# Designing a minibinder for a NifU-family FeS assembly protein

The target is the SUF system FeS assembly protein, NifU family, from Candidatus Pelagibacteraceae.

Target sequence: MSEIGIYQQTILEHSKNPLNFKSLKTCTHQANGNNPLCGDKVEIFTNIKNDINDEICFQGAGCAISIASASILTKVLNKKSVQDSKNILENFIKMVENKEFNFDLLNNEEKTLLMTFSELQKFPMRSKCATMSWSTFNAALNRDNYNTEAKV

Starting binder: ETFWERFLRSGPRVVRFRDDDGNIPVLIIFDVDDDFDFDDFDFDDDPYIFDDDDDDDDDGYLVIQYGGVSRERAREVVRENRDYFRRLR

Computed backbone of the complex, before any changes:
Amino acid sequence: MSEIGIYQQTILEHSKNPLNFKSLKTCTHQANGNNPLCGDKVEIFTNIKNDINDEICFQGAGCAISIASASILTKVLNKKSVQDSKNILENFIKMVENKEFNFDLLNNEEKTLLMTFSELQKFPMRSKCATMSWSTFNAALNRDNYNTEAKV
Amino acid sequence: ETFWERFLRSGPRVVRFRDDDGNIPVLIIFDVDDDFDFDDFDFDDDPYIFDDDDDDDDDGYLVIQYGGVSRERAREVVRENRDYFRRLR
């Protein structure tokens, strides 16, 4: 199995058995997100202490891509600062949207894992499946909610 | 097309069923041909194609499940929820 194939397999496993797949009764920041095109839903919970993501959890339903993306989010952003988290989420969204991006704040494993989603550039109707949870996390930082806009 | 391309394009669903053994996650990829090649991936549990439609059908759906339950039990869960899976298509 190639190195890329190992990361594709890893993402598949995240969809089946996601990390941090639970709600929190109390948390400092929370947001709900949805994708009205496919009905996917996510809830992001985070406890931010001293500008660090001390704990990130999620619940979600629907598309395997959205579940895997949210699971990976909780792994990658764990123990990152809020500022670093904003940089990383902005660049992940840029990457999926086929815009210029960089992952200078990530180690090689994290970078390769997120880059595995770059093939979604071929399937733009599915890009929001991957980005919804990251946009929802950004909304949680602002104590707001996220709704993927669908314009006809 | 590769399994990964199909996974990204198809919009696969993850459905979680509760039974006496706990939650059973089932990954469903719709519109899979009976000769669909998934040898590129190494699955913890053996995936299988469930062909539930008698009419016009070389197409079915790929079922991938895990969670420590047997294939036979997972197949029973899918059968018990046929109408639900048909509505997801």

None of these binders has been made or tested; all structures and binding effects are computed predictions.

## Round 1: leucine 8 to serine, leucine 27 to alanine, phenylalanine 41 to isoleucine, phenylalanine 43 to asparagine

How do these binder changes compare with the template, meaning the best design so far?

Prediction: A large loss, with no reliable binding arrangement. Leu8, in the binder's first helix, lies against target Ile65, Glu119, Leu120 and Phe123, while loop residues Phe41 and Phe43 cover target Leu12. Strand residue Leu27 has no steady contact. Smaller or polar replacements probably strip away hydrophobic packing.

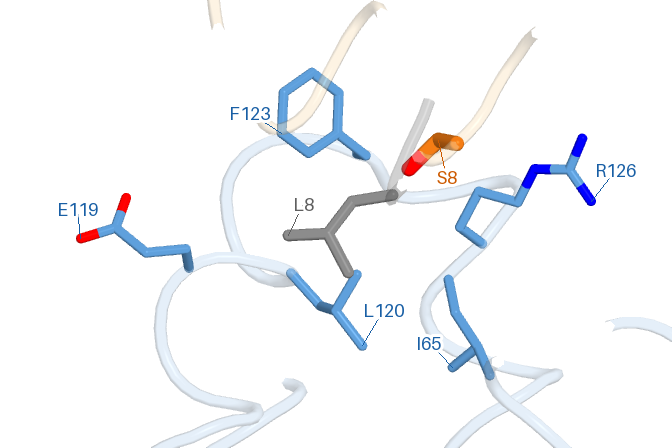
Leucine 8 to serine near target Ile65, Leu120 and Phe123, with the old side chain gray, the new orange and target residues blue. Only one of the repeated predictions is pictured each time, with dashes for its possible hydrogen bonds; the text goes by what most predictions agree on, which may be fewer bonds.

## Round 2: tryptophan 4 to arginine, glutamate 5 to glutamine, serine 10 to valine, arginine 13 to leucine

What follows from three first-helix changes and one in the first strand?

Prediction: The variant ranks far lower and cannot be placed confidently. In the template, Trp4 rests on target Gln8, Ile11 and Thr116, and Glu5 forms a salt bridge with target Lys122. Putting charge at the first site and removing it from the second could both hurt.

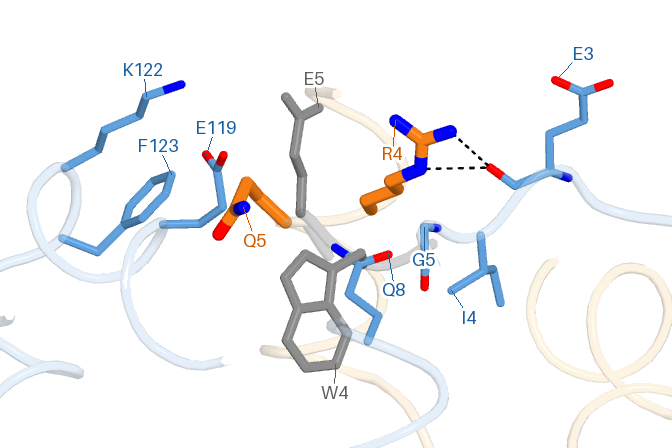
Tryptophan 4 to arginine and glutamate 5 to glutamine, near target Gln8, Glu119 and Lys122.

## Round 3: tryptophan 4 to methionine, leucine 8 to phenylalanine

What happens when one helix side chain shrinks and another grows?

Prediction: A gain, making this the new template. Binder Met4 keeps target Gln8 and Ile11 and trades Thr116 for Tyr7. Binder Phe8 retains leucine's partners and adds target Ile11, Phe117 and a backbone hydrogen bond to Arg126. The ring may fill this largely hydrophobic patch better, with flexible methionine making room a turn away, but the two share the credit.

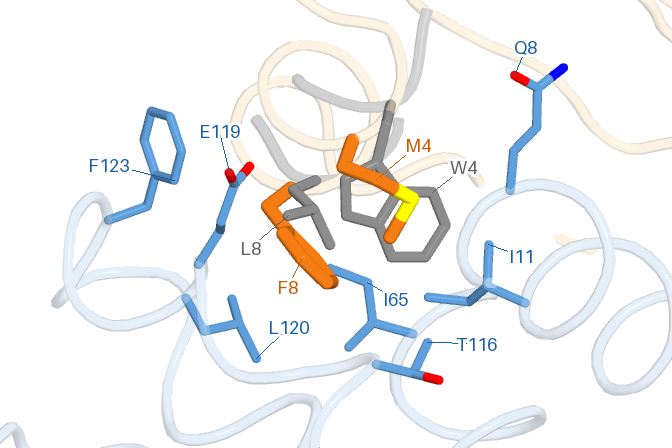
Leucine 8 to phenylalanine and tryptophan 4 to methionine, near target Ile11, Ile65 and Phe123.

## Round 4: phenylalanine 8 to tryptophan, tyrosine 84 to arginine

How does a larger ring fare alongside a new charge in the second helix?

Prediction: The effect is negative. Binder Trp8 reaches target Tyr7 and Gln8 but gives up Phe117 and the Arg126 hydrogen bond, suggesting that it sits differently. Binder Arg84 loses tyrosine's contact with target Cys63.

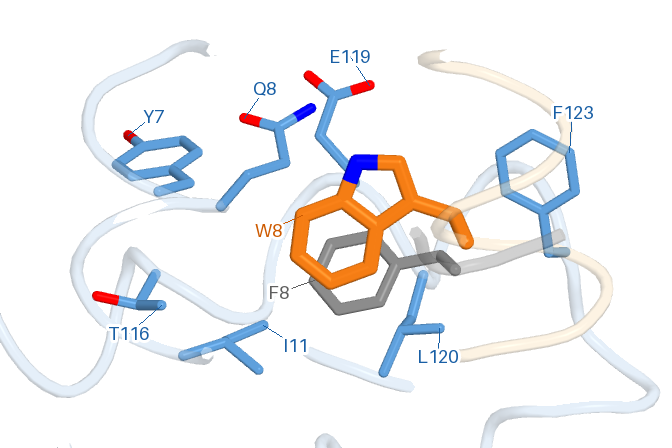
Phenylalanine 8 to tryptophan, near target Tyr7, Gln8 and Phe123.

## Round 5: methionine 4 to isoleucine, proline 12 to arginine, aspartate 42 to glutamine, leucine 88 to phenylalanine

What comes of changing both helices and two loops?

Prediction: A large loss, leaving no dependable model of the complex. The template's Pro12 touches target Ala64 and joins it through a backbone hydrogen bond, Asp42 bonds to target Gln8, and Leu88 meets target Cys38 and Arg126. Losing proline's rigidity or methionine's flexibility might disturb the fit.

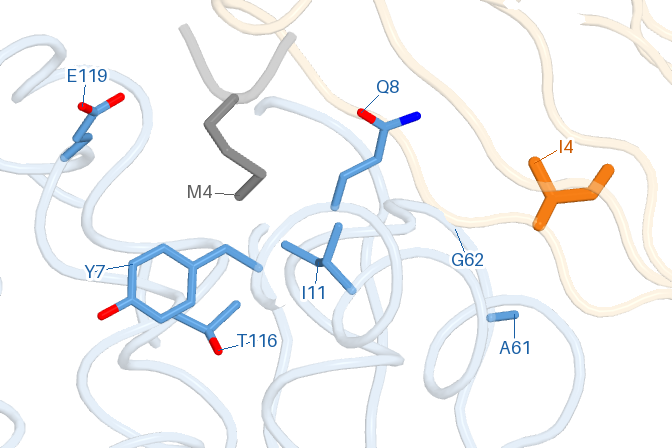
Methionine 4 to isoleucine, overlaid on the template's pose near target Tyr7, Gln8 and Ile11.

## Round 6: arginine 13 to asparagine, valine 14 to alanine

What do shorter side chains do in the binder's first strand?

Prediction: This design ranks far lower, its position uncertain. Binder Arg13 touches target Gly62, while Val14 pairs backbones with Gly62 and rests on target Ala64. Alanine could keep that hydrogen bond, but offers less packing and favors strands less.

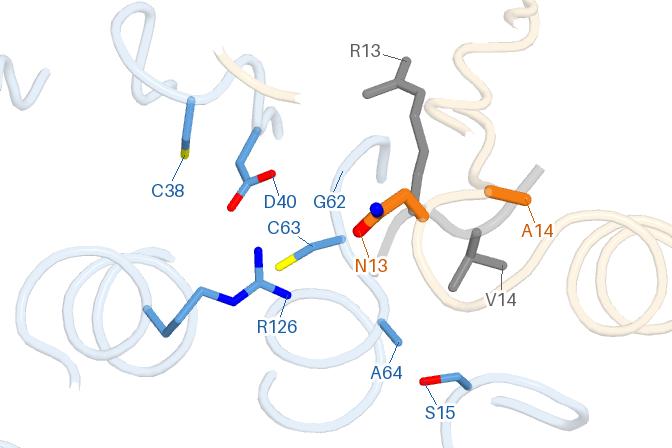
Valine 14 to alanine and arginine 13 to asparagine, near target Gly62, Cys63 and Ala64.

## Round 7: glutamate 5 to methionine, valine 14 to methionine

How do two methionines compare?

Prediction: The effect is strongly negative, and no convincing complex emerges. Methionine 5 would remove the binder's like-charge approach to target Glu119, but also its salt bridge with target Lys122. At binder position 14, the longer chain may fit poorly against target Ala64.

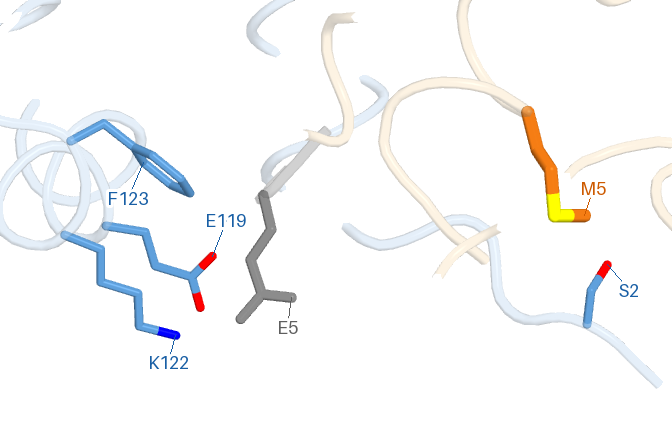
Glutamate 5 to methionine, overlaid on the template's pose near target Glu119, Lys122 and Phe123.

## Round 8: phenylalanine 8 to leucine, proline 12 to valine

What if the original leucine returns with a loop change?

Prediction: A large loss, without a trustworthy placement. Leucine served in the starting binder, but beside Trp4; with Met4 it may leave the patch around target Ile11 underfilled. Valine could also loosen the binder loop that meets target Ala64.

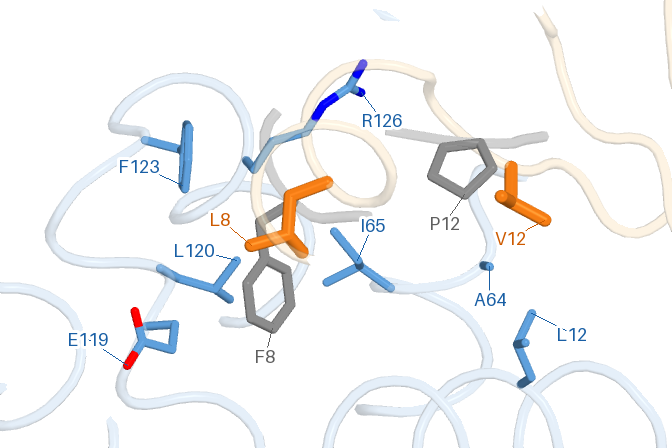
Phenylalanine 8 to leucine and proline 12 to valine, near target Ala64, Ile65 and Phe123.

## Round 9: arginine 9 to aspartate, isoleucine 64 to tyrosine

What does a charge reversal in the first helix do alongside a fourth-strand change?

Prediction: The variant ranks far lower. Binder Asp9 keeps arginine's contact with target Phe123 and its backbone hydrogen bond to target Arg126. Binder Tyr64 loses only a marginal touch on target Leu12. Although nearby helix contacts shift, the contacts do not explain so large a drop.

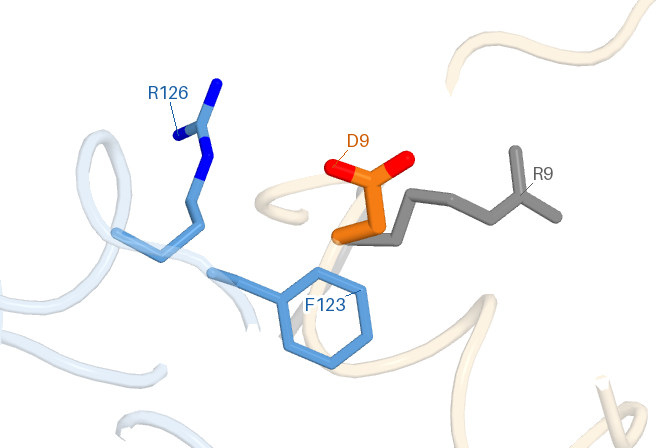
Arginine 9 to aspartate, near target Phe123 and Arg126.

## Round 10: phenylalanine 8 to glutamine, valine 14 to serine

How does the binder respond to two polar side chains?

Prediction: The loss is large, and the binder finds no well-defined position. Burying glutamine among target Ile11, Ile65 and Leu120 would probably leave its amide short of hydrogen-bond partners. Serine offers little hydrophobic surface to target Ala64.

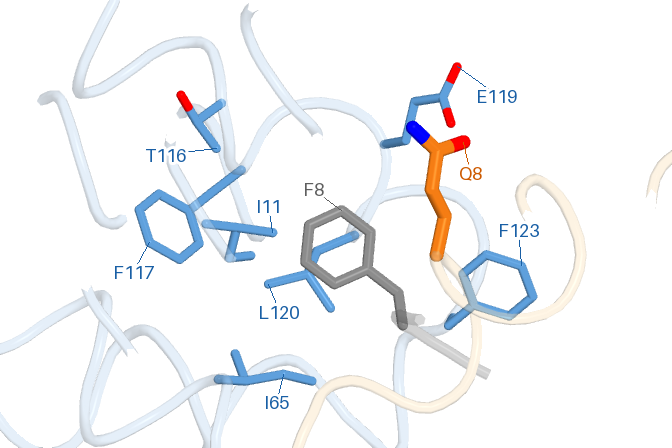
Phenylalanine 8 to glutamine, overlaid on the template's pose near target Ile11, Ile65 and Leu120.

## Round 11: phenylalanine 8 to leucine, serine 10 to asparagine

How does leucine fare with a different partner?

Prediction: A strongly negative effect, with no reliable arrangement. Binder Ser10 bonds to target Arg126 through its backbone, which asparagine could also do. The change shared with round 8 makes loss of the ring a suspect, though neither round isolates it.

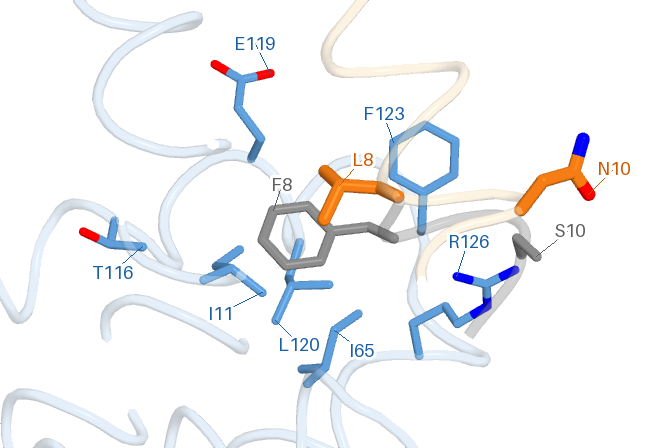
Phenylalanine 8 to leucine and serine 10 to asparagine, near target Ile65, Phe123 and Arg126.

## Round 12: phenylalanine 3 to asparagine, phenylalanine 7 to leucine

What happens when two other first-helix rings are replaced?

Prediction: This pair ranks lower. Binder Phe3 covers target Gln8 and Leu12, whereas Asn3 only grazes Gln8. Binder Leu7 keeps target Ile11 but loses Ala64 and Ile65. A new salt bridge from binder Asp44 to target Lys16 apparently cannot offset the thinner packing.

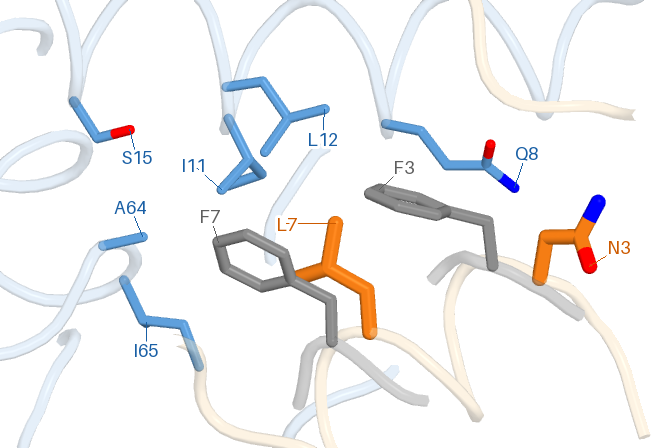
Phenylalanine 7 to leucine and phenylalanine 3 to asparagine, near target Gln8, Leu12 and Ile65.

## Round 13: arginine 13 to glutamine, aspartate 51 to tyrosine, aspartate 52 to glutamate, tyrosine 84 to arginine

What results from changing two strands and the second helix?

Prediction: The effect is positive, and all four changes enter the template. Binder Gln13 meets target Cys63 where arginine met Gly62, while binder Arg84 leaves Cys63 and only brushes Gly62. Positions 51 and 52 make no steady target contact. In a binder loop, Phe43 gains target Leu12 and Asp44 hydrogen-bonds to target Gln9. Neutral glutamine may suit the target's cysteine-bearing loop, but no single change can be credited.

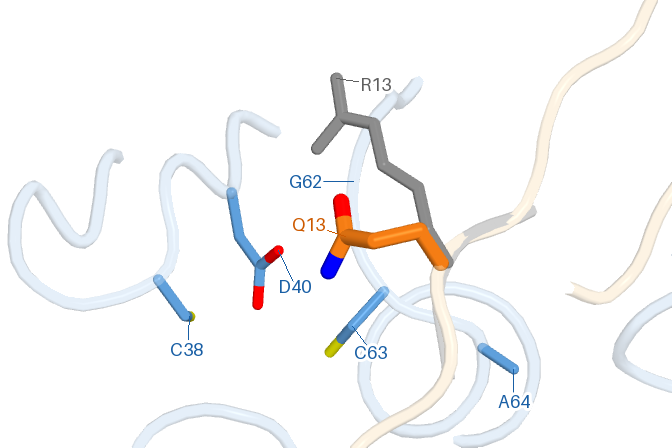
Arginine 13 to glutamine, near target Cys38, Gly62 and Cys63.

## Round 14: threonine 2 to valine, leucine 88 to isoleucine

How do conservative changes near the binder's ends compare?

Prediction: A loss. Binder Val2 gives up threonine's faint contact with target Glu119, and binder Ile88 still touches target Cys38. The contacts offer little explanation, though both new residues are beta-branched and relatively poor helix formers.

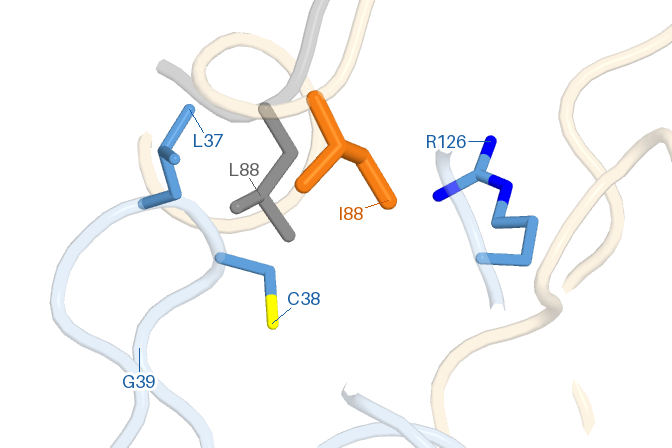
Leucine 88 to isoleucine, near target Leu37, Cys38 and Arg126.

## Round 15: valine 14 to histidine, aspartate 44 to tyrosine, tyrosine 66 to glutamine, leucine 88 to tryptophan

What follows from adding three aromatic side chains and removing one?

Prediction: The design ranks far lower and cannot be positioned with confidence. Bulkier residues at binder positions 14 and 88 may crowd target Ala64 and Cys38. Also at risk are binder Asp44's hydrogen bond to target Gln9 and binder Tyr66's packing against target Lys16.

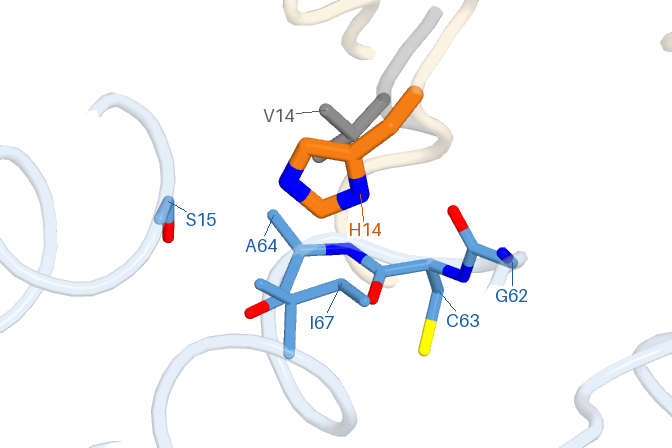
Valine 14 to histidine, overlaid on the template's pose near target Gly62, Cys63 and Ala64.

## The final design

The best design carries the changes from rounds 3 and 13. It ranks far higher than the starting binder, with a confidently predicted interface.

Final binder: ETFMERFFRSGPQVVRFRDDDGNIPVLIIFDVDDDFDFDDFDFDDDPYIFYEDDDDDDDGYLVIQYGGVSRERAREVVRENRDRFRRLR

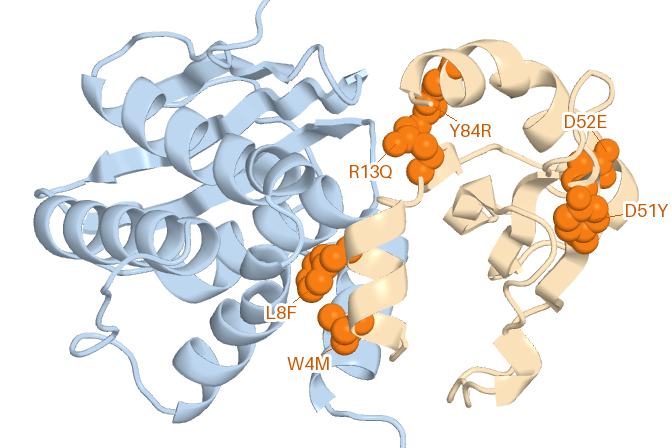
The final complex, with the target pale blue, the binder pale orange and side chains that differ from the start as orange spheres.

## What this target wants

The predictions favor a hydrophobic face on the binder's first helix. Phe8 sits among target Ile11, Ile65, Phe117, Leu120 and Phe123, supported by flexible Met4 and aromatic Phe3 and Phe7. At the edge, binder Glu5 pairs with target Lys122, and the backbones of Arg9 and Ser10 bond to target Arg126.

They also favor backbone pairing of binder Pro12 and Val14 with target Ala64 and Gly62, with rigid proline and compact valine retained and neutral Gln13 between them. Around this, binder Phe43 covers target Leu12, Leu88 meets target Cys38, and Asp45 and Tyr66 engage target Lys16.

The predictions argue against polar or larger residues at binder position 8, leucine there alongside Met4, trimming the helix's other rings, and replacing Pro12 or Val14. Because every round combines changes, these preferences remain inferences.